User: The target is the Bacillus phosphocarrier protein HPr, and the binder is a nanobody.

Target sequence: MRIEKNLIVTRKDGIYARPASEIVDGLKDYSCSVEFIFNDKKINAKSILQLMGLAVKRGAEIHVILDGEDADDALVFMQWFFK

Starting nanobody: EVQLLESGGGEVQPGGSLRLSCAASGFTVSTYDMSWYRQAPGKQREWVSTIFADGDTYYAESVKGRFTISRDNAKNTLYLQMSSLRAEDTAVYYCAALDAARGYVNPFRADSYQYWGQGTLVTVKP

The two are predicted to dock like this:
């Protein structure tokens, strides 16, 4: 199952240190692959170094690609995280 | 003493409806993130739905549009209104509570939840 969605980064710190570690920790519960695309860069959202290197600020829109049998559950987590 | 007591389970025909209740004591439901989980025979416990302390609701894709989570703060009770029931909804349904003032946890993982009820059985006949 492959899902693509655009999400707004709502965390005040964007995707830096604490939000990045929280994303990686939350996503380790899901077997699907999760990629973020921002400014033409595609990164593995399960890698804290790649997430922080994306340098996404609050209010930015990211494209999320989820692929695997639990992609719908992982999307629920991502939507909650950025609510 | 924290307690969670589920009720409202039973047997129902496909397409039928049931309303589950979870009476809470020892804490105020509106200050906790409250969830329903279910476990079918031979399967892992599966997340069904969450109502957060702030009132936001989330649903597993398999139940979205058919189940509604709600709470009554005056009765300190969590509800799950189930409609359009299918054979695959047969399971023991559990309510669970997580203090909303917690540090970071993934609220969709069963392991994050502090308190659990004993469960109520829902059987959807073939």
């Amino acid at each position: 199952m492959r899902i693509e969605k655009n999400l707004i980064v709502t965390r005040k710190d964007g995707i830096y240190a604490r939000p990045a570690s929280e994303i990686v920790d939350g996503l380790k519960d899901y077997s699907c692959s999760v990629e973020f695309i921002f400014n033409d860069k595609k990164i593995n959202a399960k890698s804290i170094l790649q997430l922080m290197g994306l340098a996404v600020k609050r209010g930015a829109e990211i494209h999320v690609i989820l692929d695997g049998e639990d992609a719908d559950d992982a999307l629920v987590f991502m939507q909650w995280f950025f609510k | 003493e924290v307690q969670l007591l589920e009720s409202g389970g039973g047997e129902v025909q496909p397409g039928g409806s049931l309303r589950l209740s979870c009476a809470a004591s020892g804490f105020t439901v509106s200050t906790y993130d409250m969830s329903w989980y279910r476990q079918a025979p031979g399967k892992q416990r599966e997340w069904v739905s969450t109502i957060f302390a702030d009132g936001d609701t989330y649903y597993a894709e398999s139940v979205k549009g058919r189940f509604t989570i709600s709470r009554d703060n005056a009765k300190n009770t969590l509800y799950l209104q189930m409609s359009s029931l299918r054979a695959e909804d047969t399971a023991v349904y559990y309510c669970a509570a997580l203090d909303a003032a917690r540090g970071y946890v993934n609220p969709f993982r069963a392991d994050s939840y502090q308190y659990w009820g004993q469960g109520t059985l829902v059987t959807v006949k073939p």

Where do they meet?

Reply: On a largely helical surface, where target V76, F77 and W80 form a hydrophobic patch with E22, D29, Y30 and K83 nearby. The nanobody approaches mainly through its CDR2 and CDR3 loops. Numbering is sequential along each chain, not an antibody scheme. All structures and binding effects here are computed predictions rather than laboratory measurements. Each variant is compared with the parent, the best design so far.

User: Which direction does affinity move with N106I and R109Y?

Reply: Sharply downward, in the prediction. In CDR3, N106 hydrogen-bonds to target D29 and Y30, while R109 forms a salt bridge with that same aspartate. The variant cannot be placed reliably. Losing those polar contacts may be why, but neither replacement can be blamed alone.

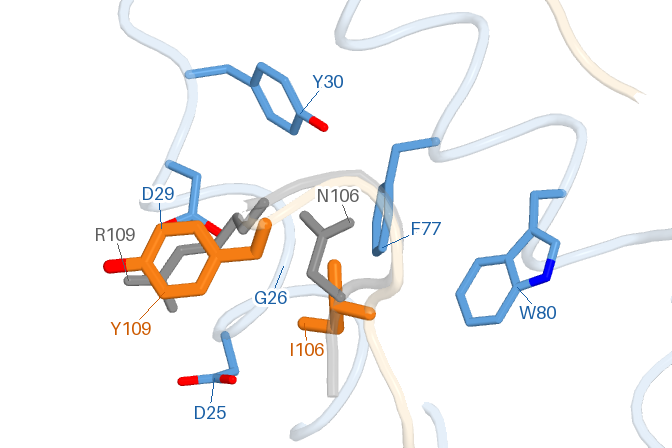
N106I and R109Y overlaid on the parent's pose, with old side chains gray, new ones orange, and target residues including D29, Y30 and F77 blue. In every panel, a dashed line is a polar contact in that particular model; the text follows the consensus of the predictions, so the two can differ.

User: How would binding shift if the binder took on F108L?

Reply: It would likely weaken. F108 in CDR3 rests against target V76, F77 and W80. The smaller leucine no longer reaches W80, and binder Y104 loses target E22. Despite new contacts elsewhere, the ring seems to cover this patch better.

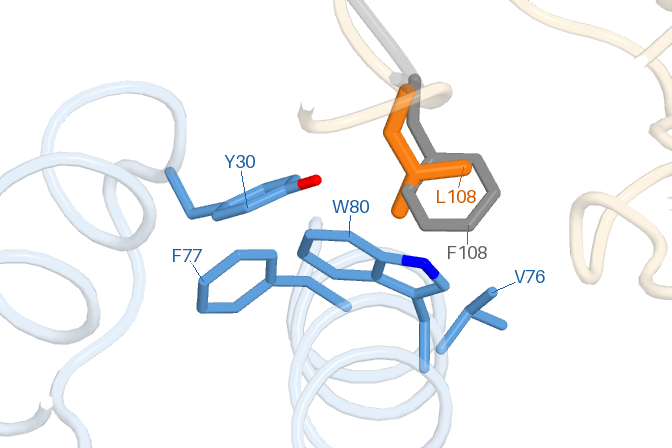
F108L beside target V76, F77 and W80.

User: Would P107W strengthen the binder's grip?

Reply: No, the predicted grip is far weaker. P107 in CDR3 lies against target W80, and with tryptophan no dependable binding mode emerges. The bulky ring may not fit, or the loop may need proline's rigidity.

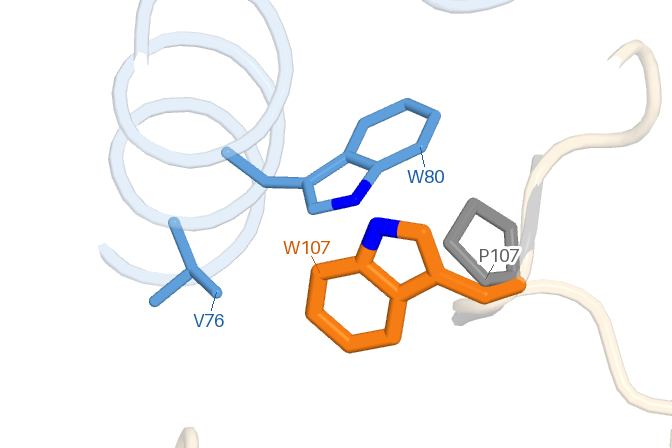
P107W overlaid on the parent's pose, near target V76 and W80.

User: Does F108W with R109K improve binding, or is it a liability?

Reply: It's a serious predicted liability. The parent's F108 covers the hydrophobic patch and its R109 pairs with target D29, whereas the variant's placement is uncertain. Lysine keeps the charge, so the larger ring is a plausible suspect, though its effect is not isolated.

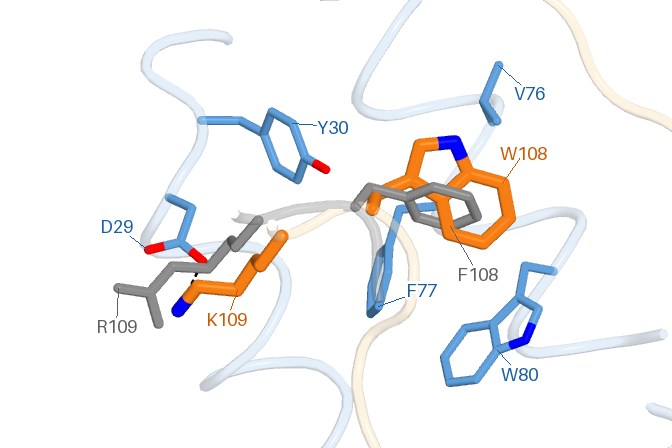
F108W and R109K with target D29, V76, F77 and W80.

User: Tell me what P107F with R109Y does to affinity.

Reply: It greatly lowers computed affinity. Aromatic rings replace the proline against target W80 and the arginine paired with target D29, leaving no convincing complex. Crowding, lost charge or both could be responsible.

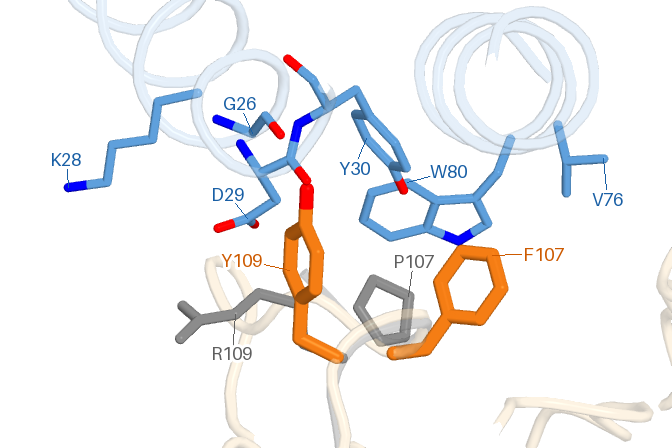
P107F and R109Y overlaid on the parent's pose, near target D29, Y30 and W80.

User: Indicate whether D111R raises, lowers or preserves binding.

Reply: It raises predicted binding greatly, and this variant becomes the parent. D111 in CDR3 has no lasting target contact, while arginine forms a salt bridge with target D29. Trading negative for positive charge appears to suit this acidic edge, even with target K28 close by.

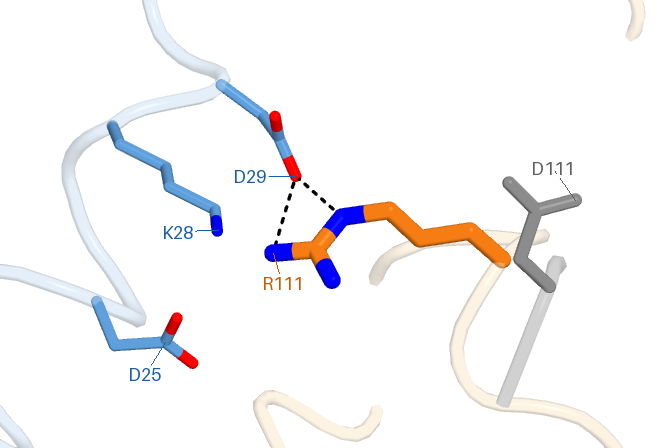
D111R beside target D25, K28 and D29.

User: Which way does affinity move with Y104N and R111Q?

Reply: Its predicted level stays about the same, so the parent stands. Y104 in CDR3 touches target E22, D25, F77, W80 and F81, whereas asparagine only grazes W80. Glutamine gives up the salt bridge and just brushes target D29. Binder V105 gains contact with target E22 and D25, which may compensate.

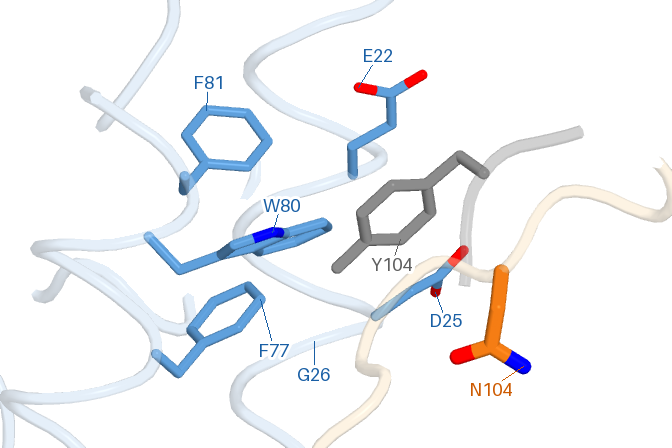
Y104N among target E22, F77, W80 and F81.

User: How would binding shift with F108Y?

Reply: It is expected to weaken severely. Tyrosine adds only a hydroxyl to the ring lying on target V76, F77 and W80, yet the variant has no reliable placement. That greasy surface may offer the hydroxyl neither room nor a partner.

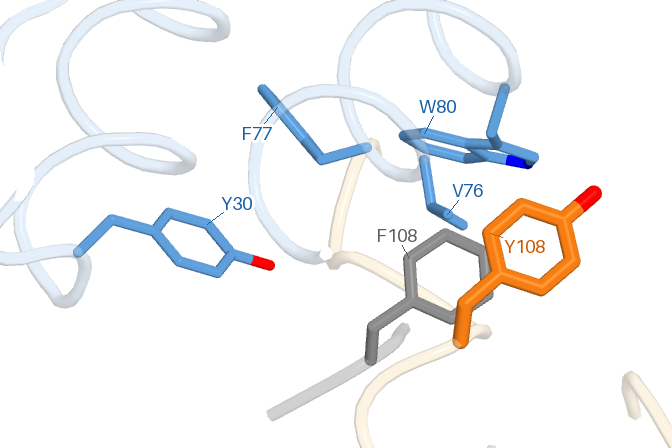
F108Y with target Y30, V76, F77 and W80.

User: Would R109Y alone strengthen the grip?

Reply: No, it weakens the modelled grip. In this parent, R109 hydrogen-bonds to the backbone of target D29 and lies against D29 and Y30. Tyrosine keeps only the packing with D29, perhaps because a rigid ring follows this loop less well.

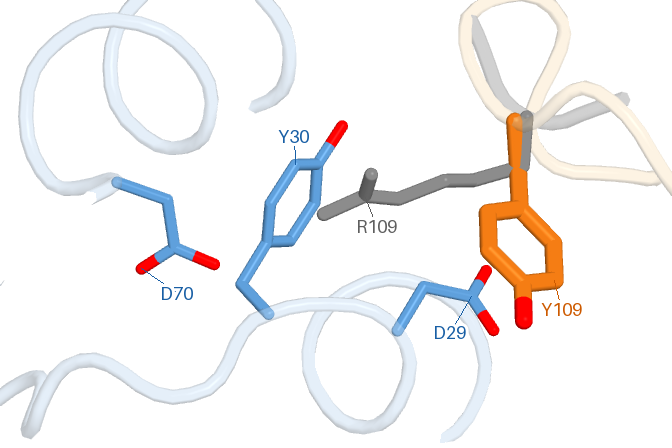
R109Y near target D29 and Y30.

User: Does D33N with R109I improve binding, or is it a liability?

Reply: It improves predicted binding, and both replacements join the parent. Isoleucine loses arginine's backbone hydrogen bond but stays against target D29 and Y30, suggesting that compact packing is enough. Binder position 33, in CDR1, has no steady target contact before or after. The credit cannot be divided between them.

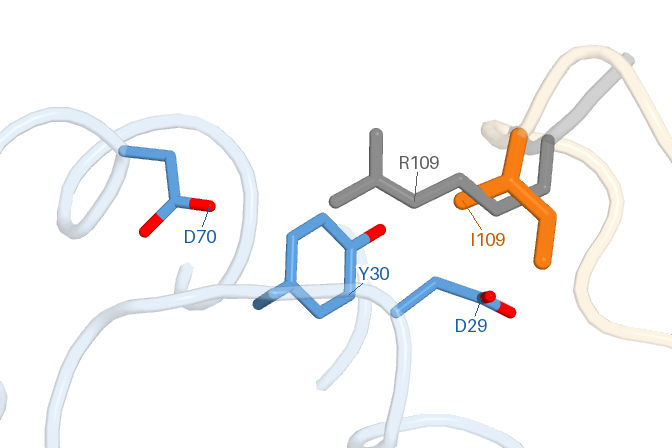
R109I near target D29 and Y30.

User: Tell me what F52A does to affinity.

Reply: It raises computed affinity and is carried forward. F52 in CDR2 touches target W80, and alanine gives that up. Elsewhere, binder Y58 gains a hydrogen bond to target K83, and binder R111 to the backbone of target D25. Binder Y104 reaches target R11 but loses target F77 and its hydrogen bond to E22. Removing the ring may let the loops settle differently.

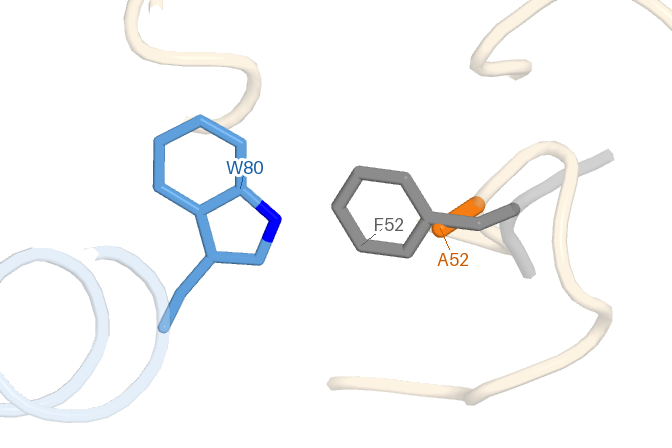
F52A beside target W80.

User: Does N106W raise, lower or preserve binding?

Reply: It lowers predicted binding steeply. N106 now hydrogen-bonds to target Y30 and the backbone of G26, while nestling against G26 and F77. Tryptophan yields no trustworthy arrangement, probably being too large and unable to reproduce those bonds.

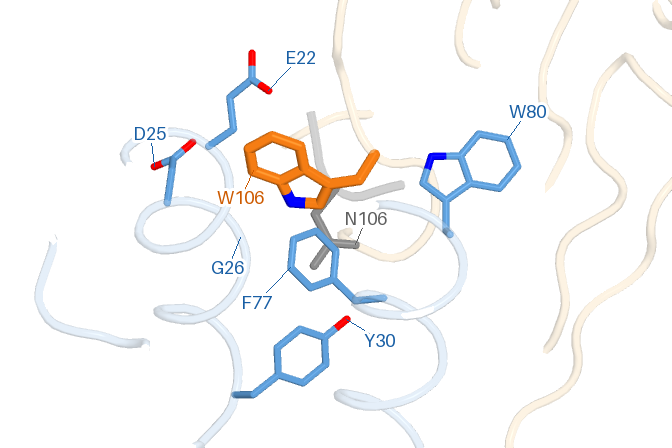
N106W among target G26, Y30 and F77.

User: Which direction does affinity take with D56E and N106L?

Reply: Far downward, as modelled, with no clear docking position. In the parent, D56 of CDR2 forms a salt bridge with target K83. Glutamate keeps the charge but is longer, while leucine cannot make the side-chain hydrogen bonds of binder N106. The latter loss fits the other position 106 variants, though D56E may contribute.

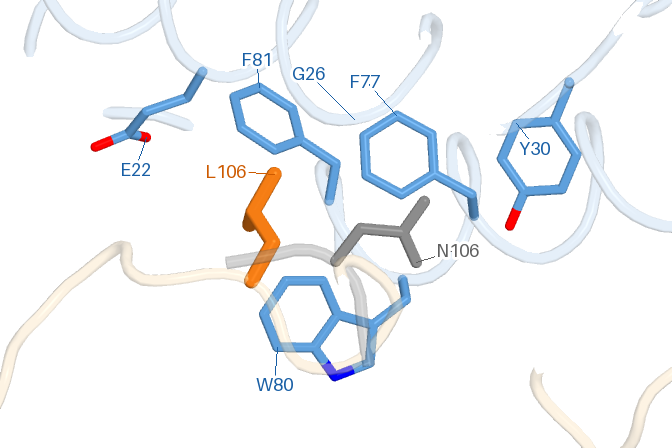
N106L among target G26, Y30 and F77.

User: How would binding shift if the binder took on Y104F?

Reply: It is predicted to weaken. Both rings touch target E22, W80 and F81, but phenylalanine trades target R11 for F77. Binder R111 also loses its salt bridge with target D25 and its packing with K28. The cost may be indirect, since the earlier Y104N variant holds level without tyrosine.

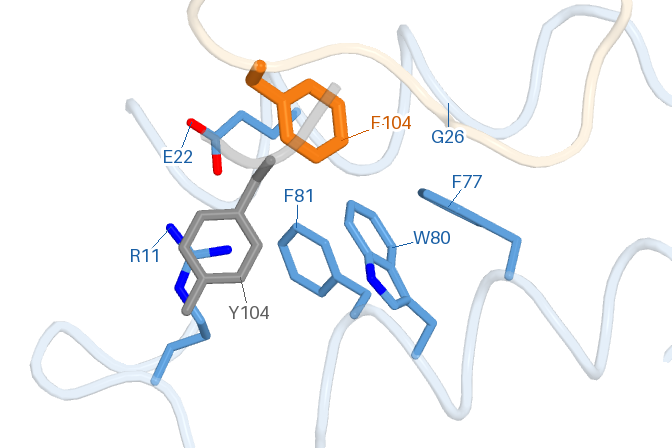
Y104F with target R11, E22, F77, W80 and F81.

User: Would I109T strengthen the grip?

Reply: No, predicted binding stays roughly where it is, and the parent keeps isoleucine. Threonine exchanges packing against target D29 and Y30 for a hydrogen bond to D29, apparently an even trade between compact, branched side chains.

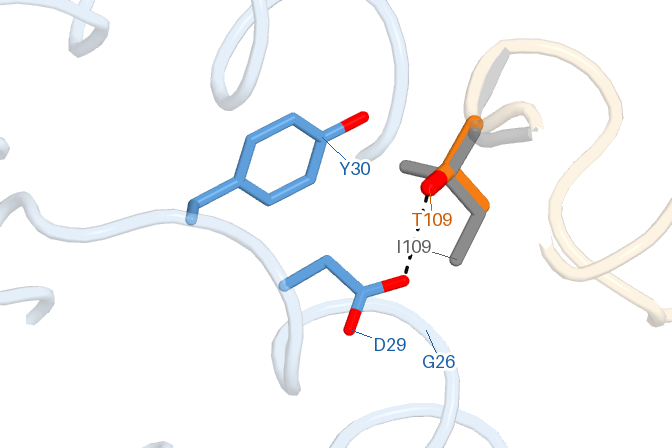
I109T near target G26, D29 and Y30.

User: Is R111E an improvement or a liability?

Reply: It's a predicted liability. R111 forms salt bridges with target D25 and D29. Glutamate loses them and puts a negative charge near D29, so repulsion is a likely contributor.

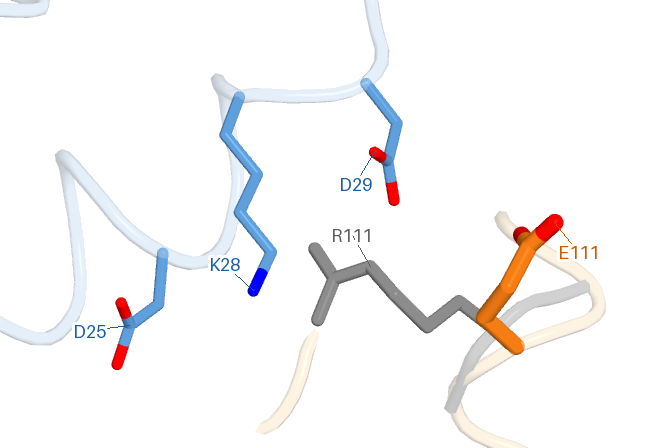
R111E beside target D25, K28 and D29.

User: Tell me what D54M with Y104I does to affinity.

Reply: It lowers expected affinity greatly. D54 in CDR2 forms a salt bridge with target K83, while methionine finds no steady partner. Isoleucine keeps tyrosine's contacts with target E22, W80 and F81 but loses R11. Either change could matter.

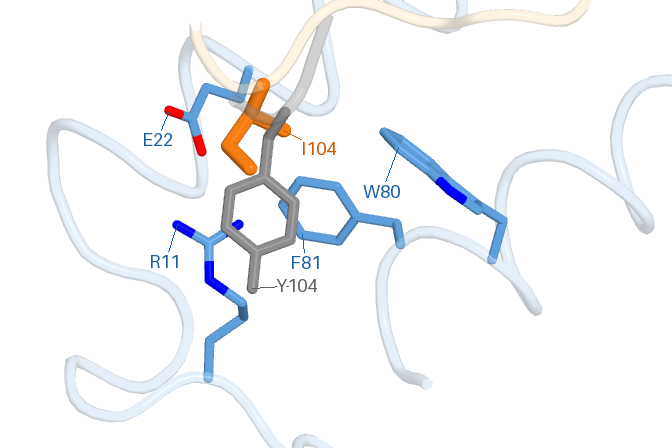
Y104I with target R11, E22, W80 and F81.

User: Indicate whether I109Y raises, lowers or preserves binding.

Reply: It lowers modelled binding. Tyrosine retains isoleucine's contacts with target D29 and Y30 and adds hydrogen bonds to the backbone of G26, K28 and D29. However, binder R111 loses its salt bridge with target D25 and its packing with K28. The ring may gain its contacts at a neighbour's expense.

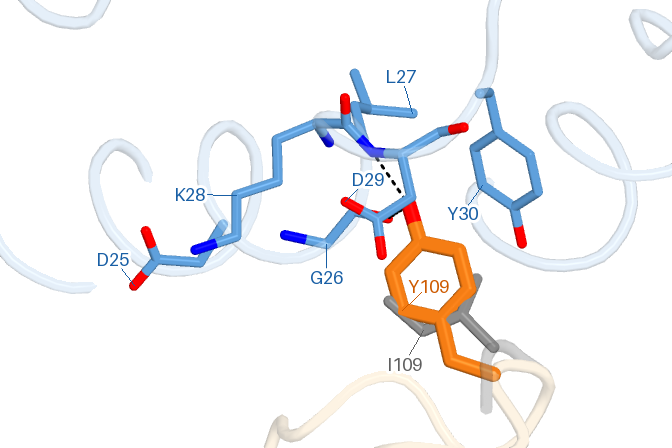
I109Y among target D25, G26, K28, D29 and Y30.

User: Which design is best overall?

Reply: The one carrying D33N, F52A, R109I and D111R. It is predicted to bind far better than the start, with a confidently modelled interface.

Final sequence: EVQLLESGGGEVQPGGSLRLSCAASGFTVSTYNMSWYRQAPGKQREWVSTIAADGDTYYAESVKGRFTISRDNAKNTLYLQMSSLRAEDTAVYYCAALDAARGYVNPFIARSYQYWGQGTLVTVKP

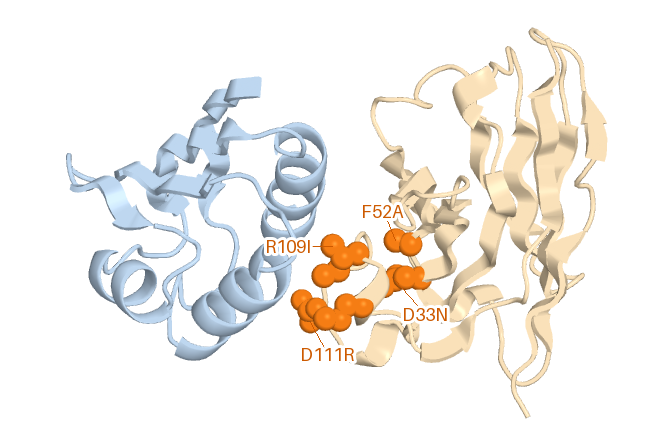
The whole final complex, with the target pale blue, the binder pale orange and side chains that differ from the start as orange spheres.

User: What does this target want from a binder?

Reply: The predictions favor a closely fitted CDR3. Binder F108 covers target V76, F77 and W80, binder P107 sits against that tryptophan, and the small amide of binder N106 bonds to target G26 and Y30. Every variant altering these positions fares worse, so added bulk and lost hydrogen bonds look risky here, as does shrinking F108.

Around that core, they favor complementary charge: binder D54 and D56 facing target K83, and binder R111 facing target D25 and D29. Avoiding an acid at 111 may matter more than having arginine, since the variant with glutamine there and asparagine at 104 holds level.

Elsewhere on the binder, they favor compact isoleucine or threonine over tyrosine at 109, tyrosine over phenylalanine at 104, and alanine over phenylalanine at 52, with Y58 resting on target V76 and W80. Adding a large ring simply to gain contacts is something to avoid, because more contact need not mean better predicted binding.